User: The target is a putative Se/S carrier protein-like domain-containing protein from Clostridia, and the binder is a nanobody.

Target sequence: MLDKEFYVLAFDSTHYAINTEKKLKEHLKIETIPTPREISTSCGLSIKFGVELLDKVMELVKEDLNNMKLYRIVREGIKKNVYPMSI

Starting nanobody: QVQLQESGGGLVQAGGSLRLSCAASGRTFGINAMGWFRQAPGKEREFVAAINIVVGKPKYVDSVKGRFTISRDNSKNTVYLEMNSLKPEDTAVYYCGAVDSGSYYLTRPSDADYWGQGTQVTVSS

This is the structural model for those sequences.
């Protein structure tokens, strides 16, 4: 069953992706995924997390925001909508 | 397709406190910032406070710094304005505004993509 709504942190460097995963995984349930095709970054690894975790994730990564981009993904039927979020 | 509903206004004595709420509903997925503006009789709508919904970073007009606190609860799609040490000069209709995706600047009335209907705050001396 596909999640209907979630966030994705995307990175331009595997270094940032791996370091962010390590930090978040210690505290939160997150998932490392291949970067969705709709998101244009040079790193193929992204971090998916549930919408209920947004505030906790953003607090943990607040000192590294310049190294990442955030997207909200919403599935409505067969459509997949990607919303860039300003951080 | 986004609706904003303010609540929490009223009459309060100078030095008192009020807490305003603004609940967003509809297709809120792309909302990046929400905030408060106010309009006194005969004046233009002016910026009070705004918050980046994602990171929680607030901004305030200088006249309310230290007295007002903006916050958000993303699980309820709601922002709050805690107003303390209220002055008669704070008397106005307070409007909630929101900015759609692609921007989080919300410091001028022209920045907002959506507005609420407003809630009256009256501070008596």
């Amino acid at each position: 069953m596909l999640d209907k709504e979630f966030y994705v942190l995307a990175f331009d460097s595997t270094h940032y992706a791996i370091n962010t995963e390590k930090k978040l995984k210690e505290h939160l349930k997150i998932e490392t995924i291949p970067t969705p095709r709709e998101i244009s970054t040079s790193c193929g690894l992204s971090i998916k997390f549930g919408v209920e975790l947004l505030d906790k994730v953003m607090e943990l990564v607040k000192e590294d925001l310049n190294n990442m981009k955030l997207y909200r993904i919403v599935r409505e039927g067969i459509k997949k909508n990607v919303y860039p979020m300003s951080i | 397709q986004v609706q904003l509903q303010e609540s929490g206004g009223g009459l309060v004595q100078a030095g008192g406190s009020l807490r305003l709420s603004c609940a967003a509903s509809g297709r809120t997925f792309g909302i990046n910032a929400m905030g408060w503006f106010r309009q006194a009789p005969g004046k233009e709508r002016e910026f009070v406070a705004a918050i980046n919904i994602v990171v929680g970073k607030p901004k305030y007009v200088d006249s309310v710094k230290g007295r007002f606190t903006i916050s958000r609860d993303n699980s309820k799609n709601t922002v709050y304005l805690e107003m303390n040490s209220l002055k008669p000069e704070d008397t106005a209709v307070y409007y909630c505004g929101a900015v759609d995706s692609g921007s989080y600047y919300l410091t001028r009335p022209s920045d907002a993509d959506y507005w609420g209907q407003g809630t009256q705050v009256t501070v008596s001396s």

How does this design sit on the target?

Advisor: All structures and effects on binding here are inferred by computation, with nothing measured. Numbering is sequential along each chain and follows no antibody scheme.

The nanobody sits mainly against the target's C-terminal stretch. In CDR1, Arg27 forms a salt bridge with target Glu76 and a hydrogen bond to Tyr83, while Phe29 lies against target Glu5, Arg72, Val74 and Tyr83. Binder Asn32 rests on target Met85 and hydrogen-bonds to the Ser86 backbone.

In CDR2, Asn52 also bonds to that backbone, Val54 nestles against target Met58, Met85 and Ile87, and Val55 meets Ile87 too. CDR3's Tyr104 leans on target Ser86. From the framework, the binder's own Arg72 forms a salt bridge with target Asp55, and Asn74 adds a hydrogen bond to it.

User: What does Phe29→Leu do in CDR1?

Advisor: This variant is predicted to bind far worse. The aromatic ring spans target Glu5, Arg72, Val74 and Tyr83, whereas with leucine the nanobody has no reliable placement. A branched side chain may fit poorly where a flat ring lies. The starting design remains the baseline, the best so far, on which each variant is built.

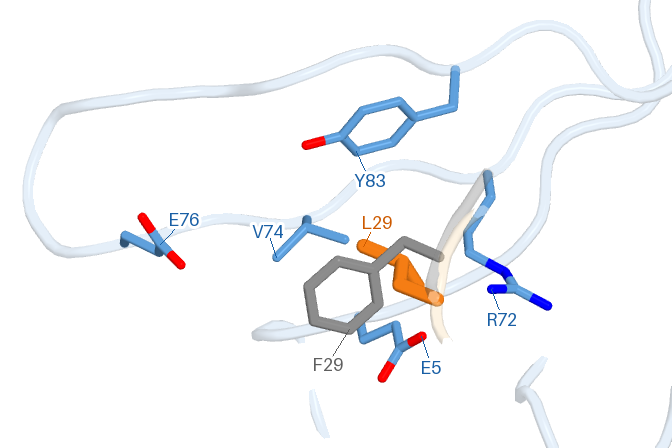
Phe29→Leu is shown with the old side chain in gray, the new one in orange, and target Glu5, Arg72, Val74, Glu76 and Tyr83 in blue. In every panel, a dashed line is a polar contact in that particular model; the discussion ignores those that don't recur across predictions.

User: What about Gly102→Pro together with Pro109→Ala, both in CDR3?

Advisor: The pair ranks better and becomes the baseline. Gly102 only grazes target Pro84 and Ser86, while Pro102 presses against Pro84 and hydrogen-bonds to Ser86 through its own backbone. Binder Asn32 gains packing with target Ser86, and binder Val54 with target Leu70. Position 109 has no lasting target contact either way. Proline may steady the loop, but neither substitution can be credited alone.

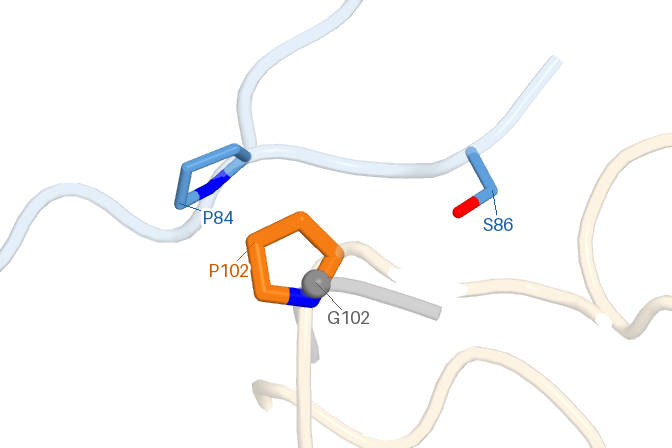
Gly102→Pro is shown beside target Pro84 and Ser86.

User: How does Phe29→Leu fare on this baseline?

Advisor: Computed binding again goes down sharply. The ring's contacts are the same as before, and replacing it again leaves the complex uncertain, so the CDR3 changes do not make leucine acceptable.

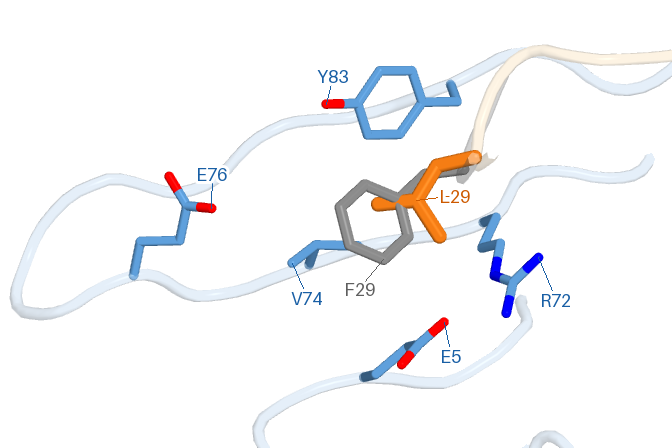
Phe29→Leu appears among target Glu5, Arg72, Val74, Glu76 and Tyr83.

User: And Phe29→Ile?

Advisor: It ranks far worse, and the baseline stands. No dependable arrangement replaces the ring's packing around target Val74 and Tyr83. Isoleucine is nonpolar like leucine, which suggests that hydrophobicity alone is not enough here.

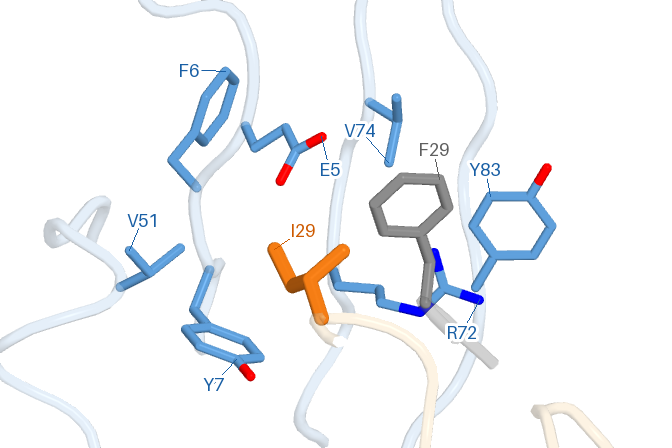
Phe29→Ile is drawn with target residues including Glu5, Arg72, Val74 and Tyr83.

User: What happens with Phe29→Gly?

Advisor: This substitution is predicted to boost binding and is carried forward. Gly29 gives up the ring's packing and only brushes target Glu5, Arg72, Tyr83 and Met85. Elsewhere, binder Asn52 gains a hydrogen bond to target Ser86, and binder Ser101 settles against target Tyr83 and bonds to the Pro84 backbone.

In exchange, binder Arg27 loses its bond to target Tyr83, and binder Asn32 and Pro102 lose their packing against Ser86 and Pro84, respectively. Removing the side chain may let the loops reseat in a way that leucine and isoleucine do not allow.

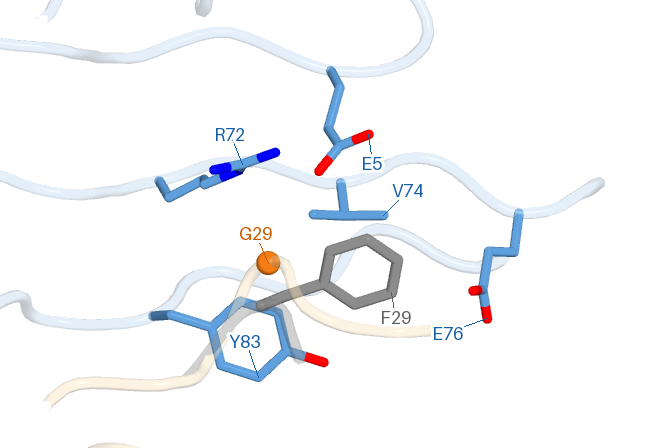
Phe29→Gly is shown against target Glu5, Arg72, Val74, Glu76 and Tyr83.

User: What comes of combining Val54→Thr in CDR2 with Pro102→Ile?

Advisor: The combination is far inferior by the score. In the baseline, Val54 sits among target Met58, Leu70 and Met85, and Pro102 skims target Pro84. The variant cannot be placed with confidence. Threonine's hydroxyl may be unwelcome in that nonpolar patch, though losing proline's rigidity could also matter.

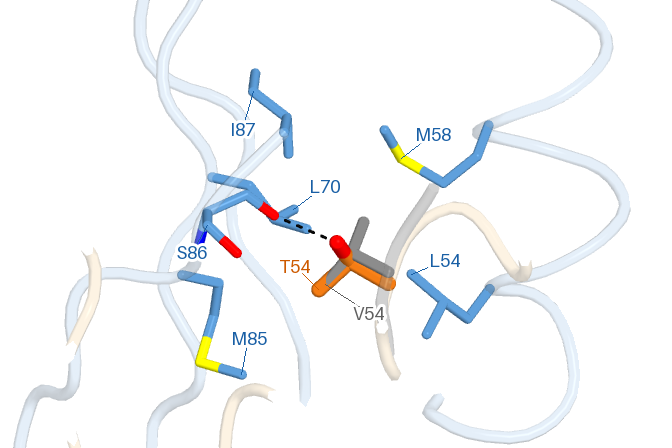
Val54→Thr is shown with target residues including Met58, Leu70, Met85 and Ile87.

User: How about Gly29→Glu?

Advisor: Predicted binding drops steeply, so glycine stays. Where glycine makes only faint contact, glutamate lies against target Arg72, Val74 and Tyr83, but it also brings its negative charge close to target Glu5. That repulsion plausibly outweighs the added packing.

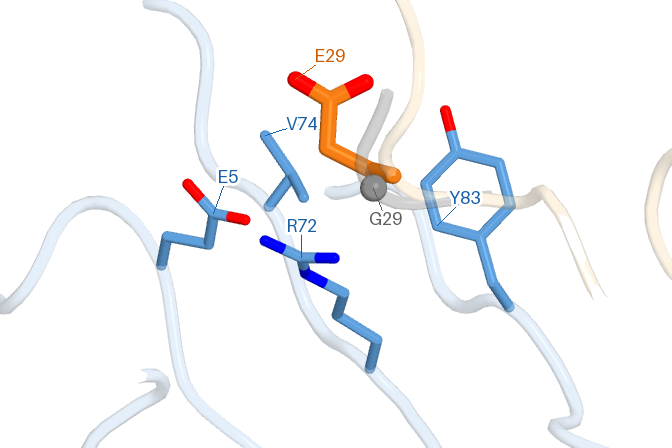
Gly29→Glu appears beside target Glu5, Arg72, Val74 and Tyr83.

User: What does Asn32→His do in CDR1?

Advisor: It is predicted to diminish binding greatly. Asparagine rests on target Met85 and hydrogen-bonds to the Ser86 backbone, and with histidine no convincing complex emerges. The larger ring probably cannot reproduce the small amide's geometry.

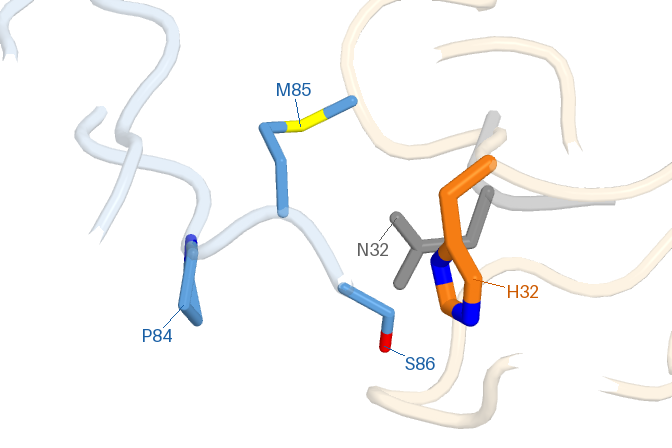
Asn32→His is drawn alongside target Pro84, Met85 and Ser86.

User: And next door, Ile31→Ser?

Advisor: That variant ranks far worse. Ile31 has only glancing contact with target Met85, yet serine leaves the nanobody's position unresolved. The contacts do not explain so large an effect, although isoleucine may support the shape of CDR1.

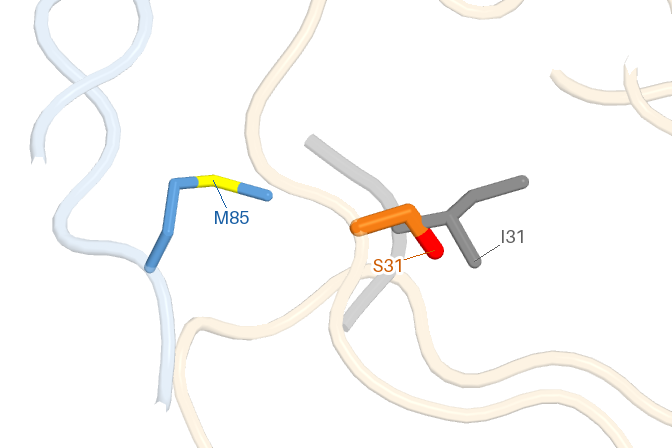
Ile31→Ser is shown near target Met85, with the variant laid onto the earlier design's pose.

User: What is the effect of Gly30→Tyr in the same loop?

Advisor: Computed binding goes down a long way. Glycine scarcely reaches target Tyr83, while tyrosine lies against both Val74 and Tyr83, and binder Asn74 gains packing with target Asp55. However, binder Val54 loses its packing with target Leu70, and binder Ser101 with Tyr83. The added bulk seems to make local contacts at the expense of the other loops.

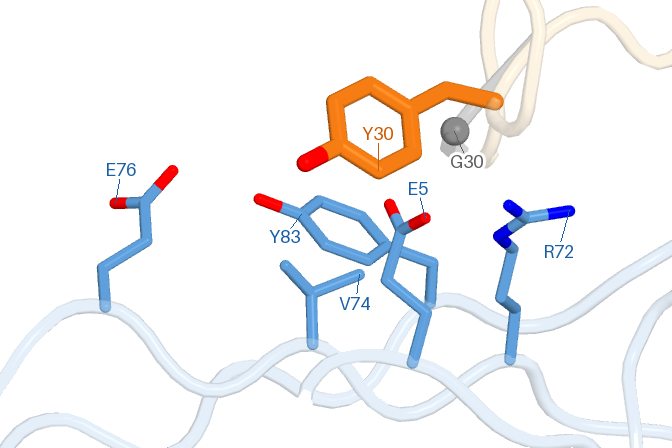
Gly30→Tyr is shown among target Glu5, Arg72, Val74, Glu76 and Tyr83.

User: How does Pro102→Trp compare?

Advisor: It is predicted to bind much worse than the baseline. Proline only skims target Pro84, whereas tryptophan packs against it and makes a backbone hydrogen bond to target Ser86. But binder Asn52 loses a bond to Ser86, binder Ser101 loses its bond to the Pro84 backbone, and binder Arg27 comes near the likewise positive target Lys79. Those polar costs probably exceed the gain.

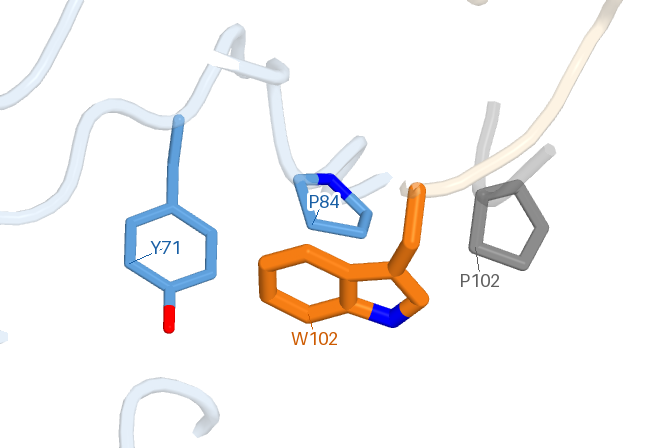
Pro102→Trp appears with target Tyr71 and Pro84.

User: What about Gly30→Ile with Ser101→Trp?

Advisor: Together they rank far worse. The baseline has Gly30 just reaching target Tyr83, and Ser101 resting on that ring while bonding to the Pro84 backbone. The variant finds no trustworthy fit. Both substitutions add bulk near Tyr83 and one removes a hydroxyl, so either could be responsible.

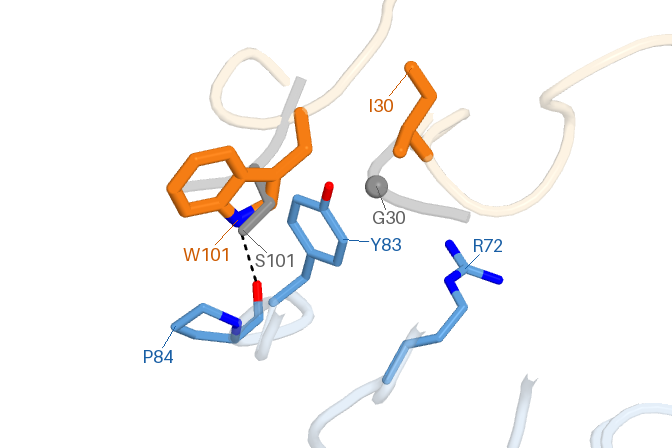
Ser101→Trp and Gly30→Ile are shown with target Arg72, Tyr83 and Pro84.

User: And Val54→Tyr by itself?

Advisor: By the score, it is far inferior. Valine fits against target Met58, Leu70 and Met85, while tyrosine yields no well-defined binding mode. Its long, polar-tipped ring is likely too large for that patch.

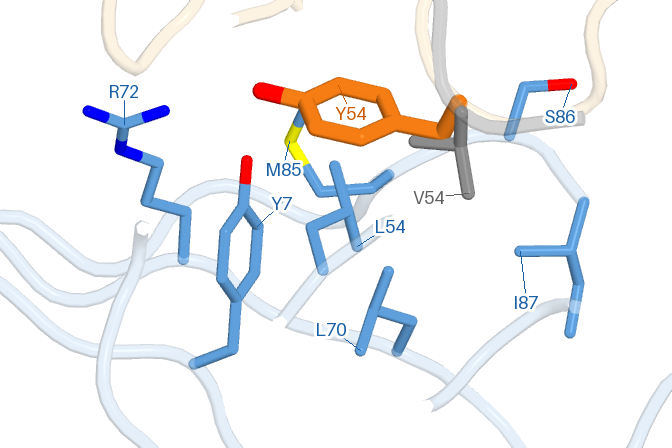
Val54→Tyr is laid onto the earlier design's pose, near target residues including Leu70, Met85 and Ile87.

User: What do Val54→Ile and Ser101→Pro do together?

Advisor: They are predicted to diminish binding severely. The modelled complex is too uncertain to show new contacts. Isoleucine might crowd valine's place by target Met58, Leu70 and Met85, while proline constrains CDR3 and cannot donate serine's hydrogen bond to target Pro84. Their effects cannot be separated.

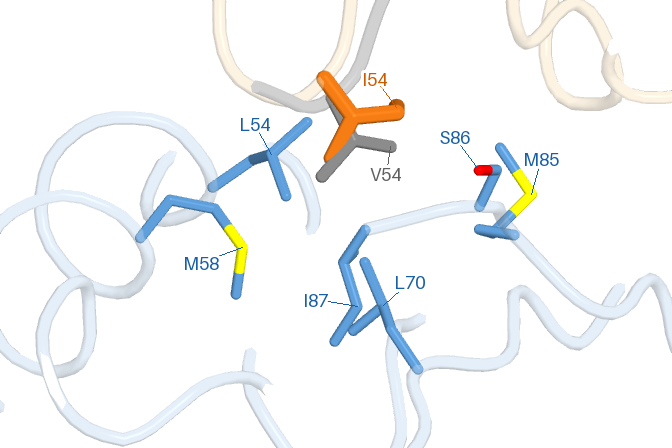
Val54→Ile is drawn with target residues including Met58, Leu70, Met85 and Ile87.

User: What happens with Asp100→Leu in CDR3?

Advisor: Computed binding goes up, and this variant becomes the baseline. Neither aspartate nor leucine keeps steady contact with the target, so the contacts do not account for the gain. Exchanging a charge for a nonpolar side chain might favor a useful loop shape next to binder Ser101, but that is conjecture.

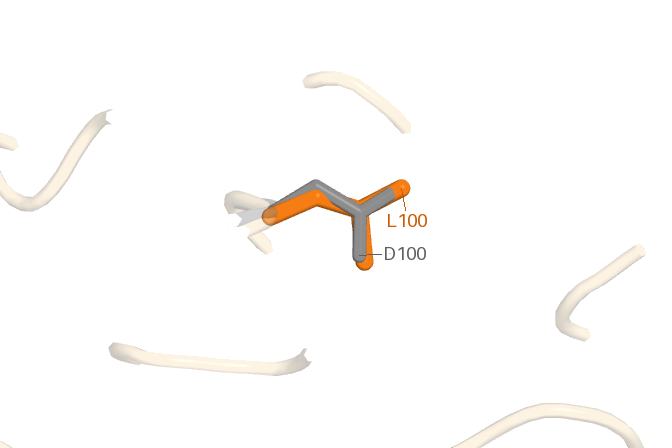
Asp100→Leu is shown with no target residue close enough to draw.

User: How about Asn52→Leu plus Val54→Phe in CDR2?

Advisor: This pair is predicted to bind far worse. Asn52 hydrogen-bonds to both the backbone and side chain of target Ser86, and Val54 contacts target Met58, Leu70, Met85 and Ile87. With both replaced, the nanobody has no clear seat. Leucine's side chain cannot make those bonds and phenylalanine may overfill the patch, though the share of each is unknown.

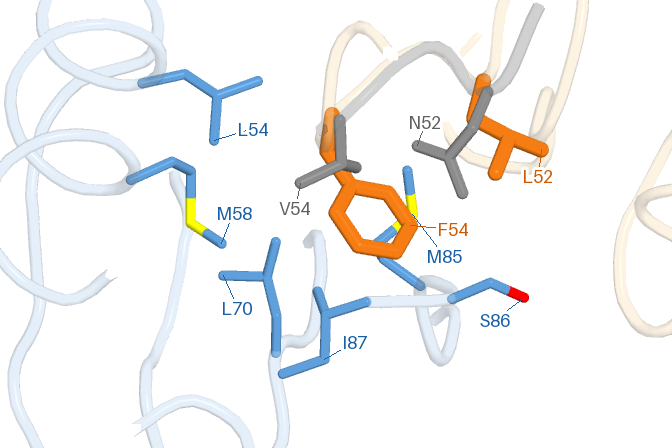
Val54→Phe and Asn52→Leu appear with target residues including Met58, Leu70, Met85 and Ser86.

User: What does Arg108→Ser do in CDR3?

Advisor: It ranks about the same, so the baseline keeps arginine. Neither side chain consistently reaches the target, and this positive charge appears to matter little.

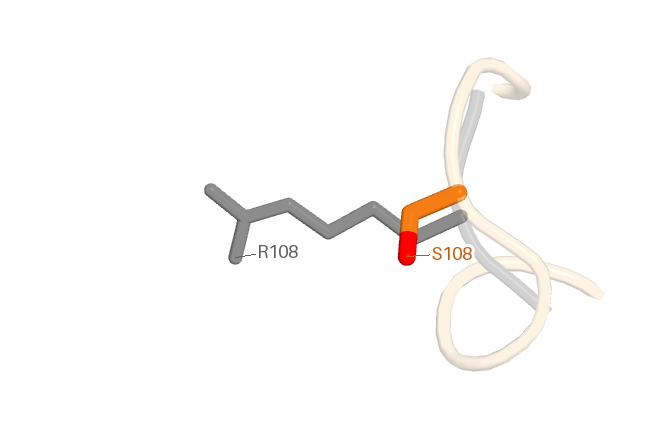
Arg108→Ser is shown without any target residue in drawing range.

User: And Asp113→Ser?

Advisor: Computed binding is essentially unchanged, and the substitution is not kept. This CDR3 position has no stable target contact before or after, which is consistent with its charge being dispensable for the interface.

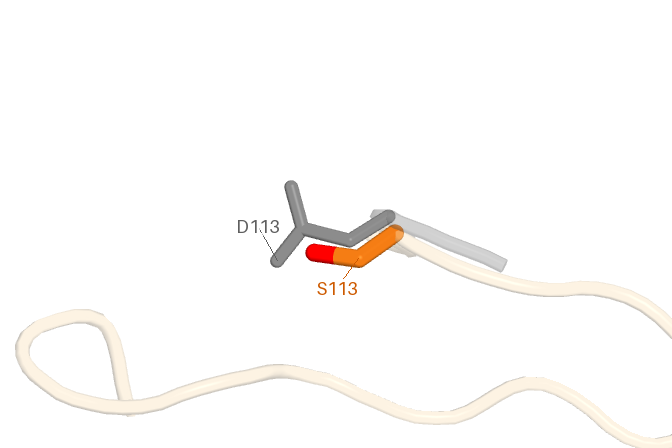
Asp113→Ser appears with no target residue near enough to include.

User: How does Gly30→Tyr fare with Leu100 in place?

Advisor: It ranks worse than the baseline, so glycine stays. Tyrosine replaces a faint touch on target Tyr83 with packing against target Arg72, Val74 and Tyr83, and binder Asn32 gains packing with target Ser86. However, the binder's Arg72 loses its salt bridge with target Asp55, and binder Ser101 again loses its packing with Tyr83. As before, bulk here appears to disturb contacts elsewhere.

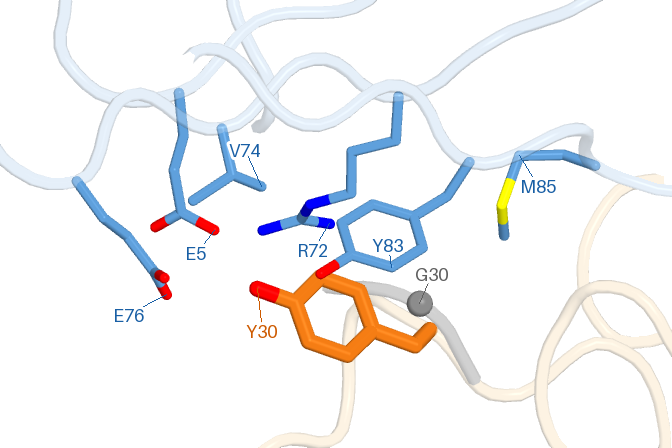
Gly30→Tyr is drawn with target residues including Arg72, Val74, Tyr83 and Met85.

User: Which design is best overall?

Advisor: The one carrying Phe29→Gly, Asp100→Leu, Gly102→Pro and Pro109→Ala. It ranks far better than the start, and its predicted interface is moderately confident.

Final nanobody: QVQLQESGGGLVQAGGSLRLSCAASGRTGGINAMGWFRQAPGKEREFVAAINIVVGKPKYVDSVKGRFTISRDNSKNTVYLEMNSLKPEDTAVYYCGAVLSPSYYLTRASDADYWGQGTQVTVSS

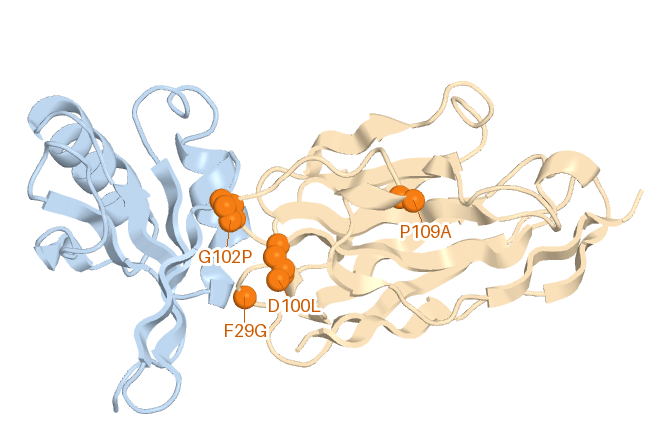
The whole final complex is shown with the target in pale blue, the binder in pale orange, and side chains that differ from the start as orange spheres.

User: What does this target want from a binder?

Advisor: The predictions favor small polar side chains along target Tyr83 to Ser86. Binder Asn32 and Asn52 hydrogen-bond to Ser86, and Ser101 to the Pro84 backbone. They also favor a compact nonpolar valine at binder position 54, against target Met58, Leu70, Met85 and Ile87, with binder Val55 and Tyr104 packing nearby. Salt bridges join binder Arg27 to target Glu76 and binder Arg72 to target Asp55, the latter supported by binder Asn74.

Within the binder's loops, glycine is preferred at 29 and 30, isoleucine at 31 and leucine at 100, despite little or no target contact. Proline is favored at 102, though its gain is seen only alongside Ala109.

The predictions argue against leucine, isoleucine or glutamate at binder position 29, and against tyrosine at 30 or 54, histidine at 32 and tryptophan at 102. On this surface, extra packing from a larger side chain is not expected to help when it displaces existing hydrogen bonds, salt bridges or nonpolar contacts.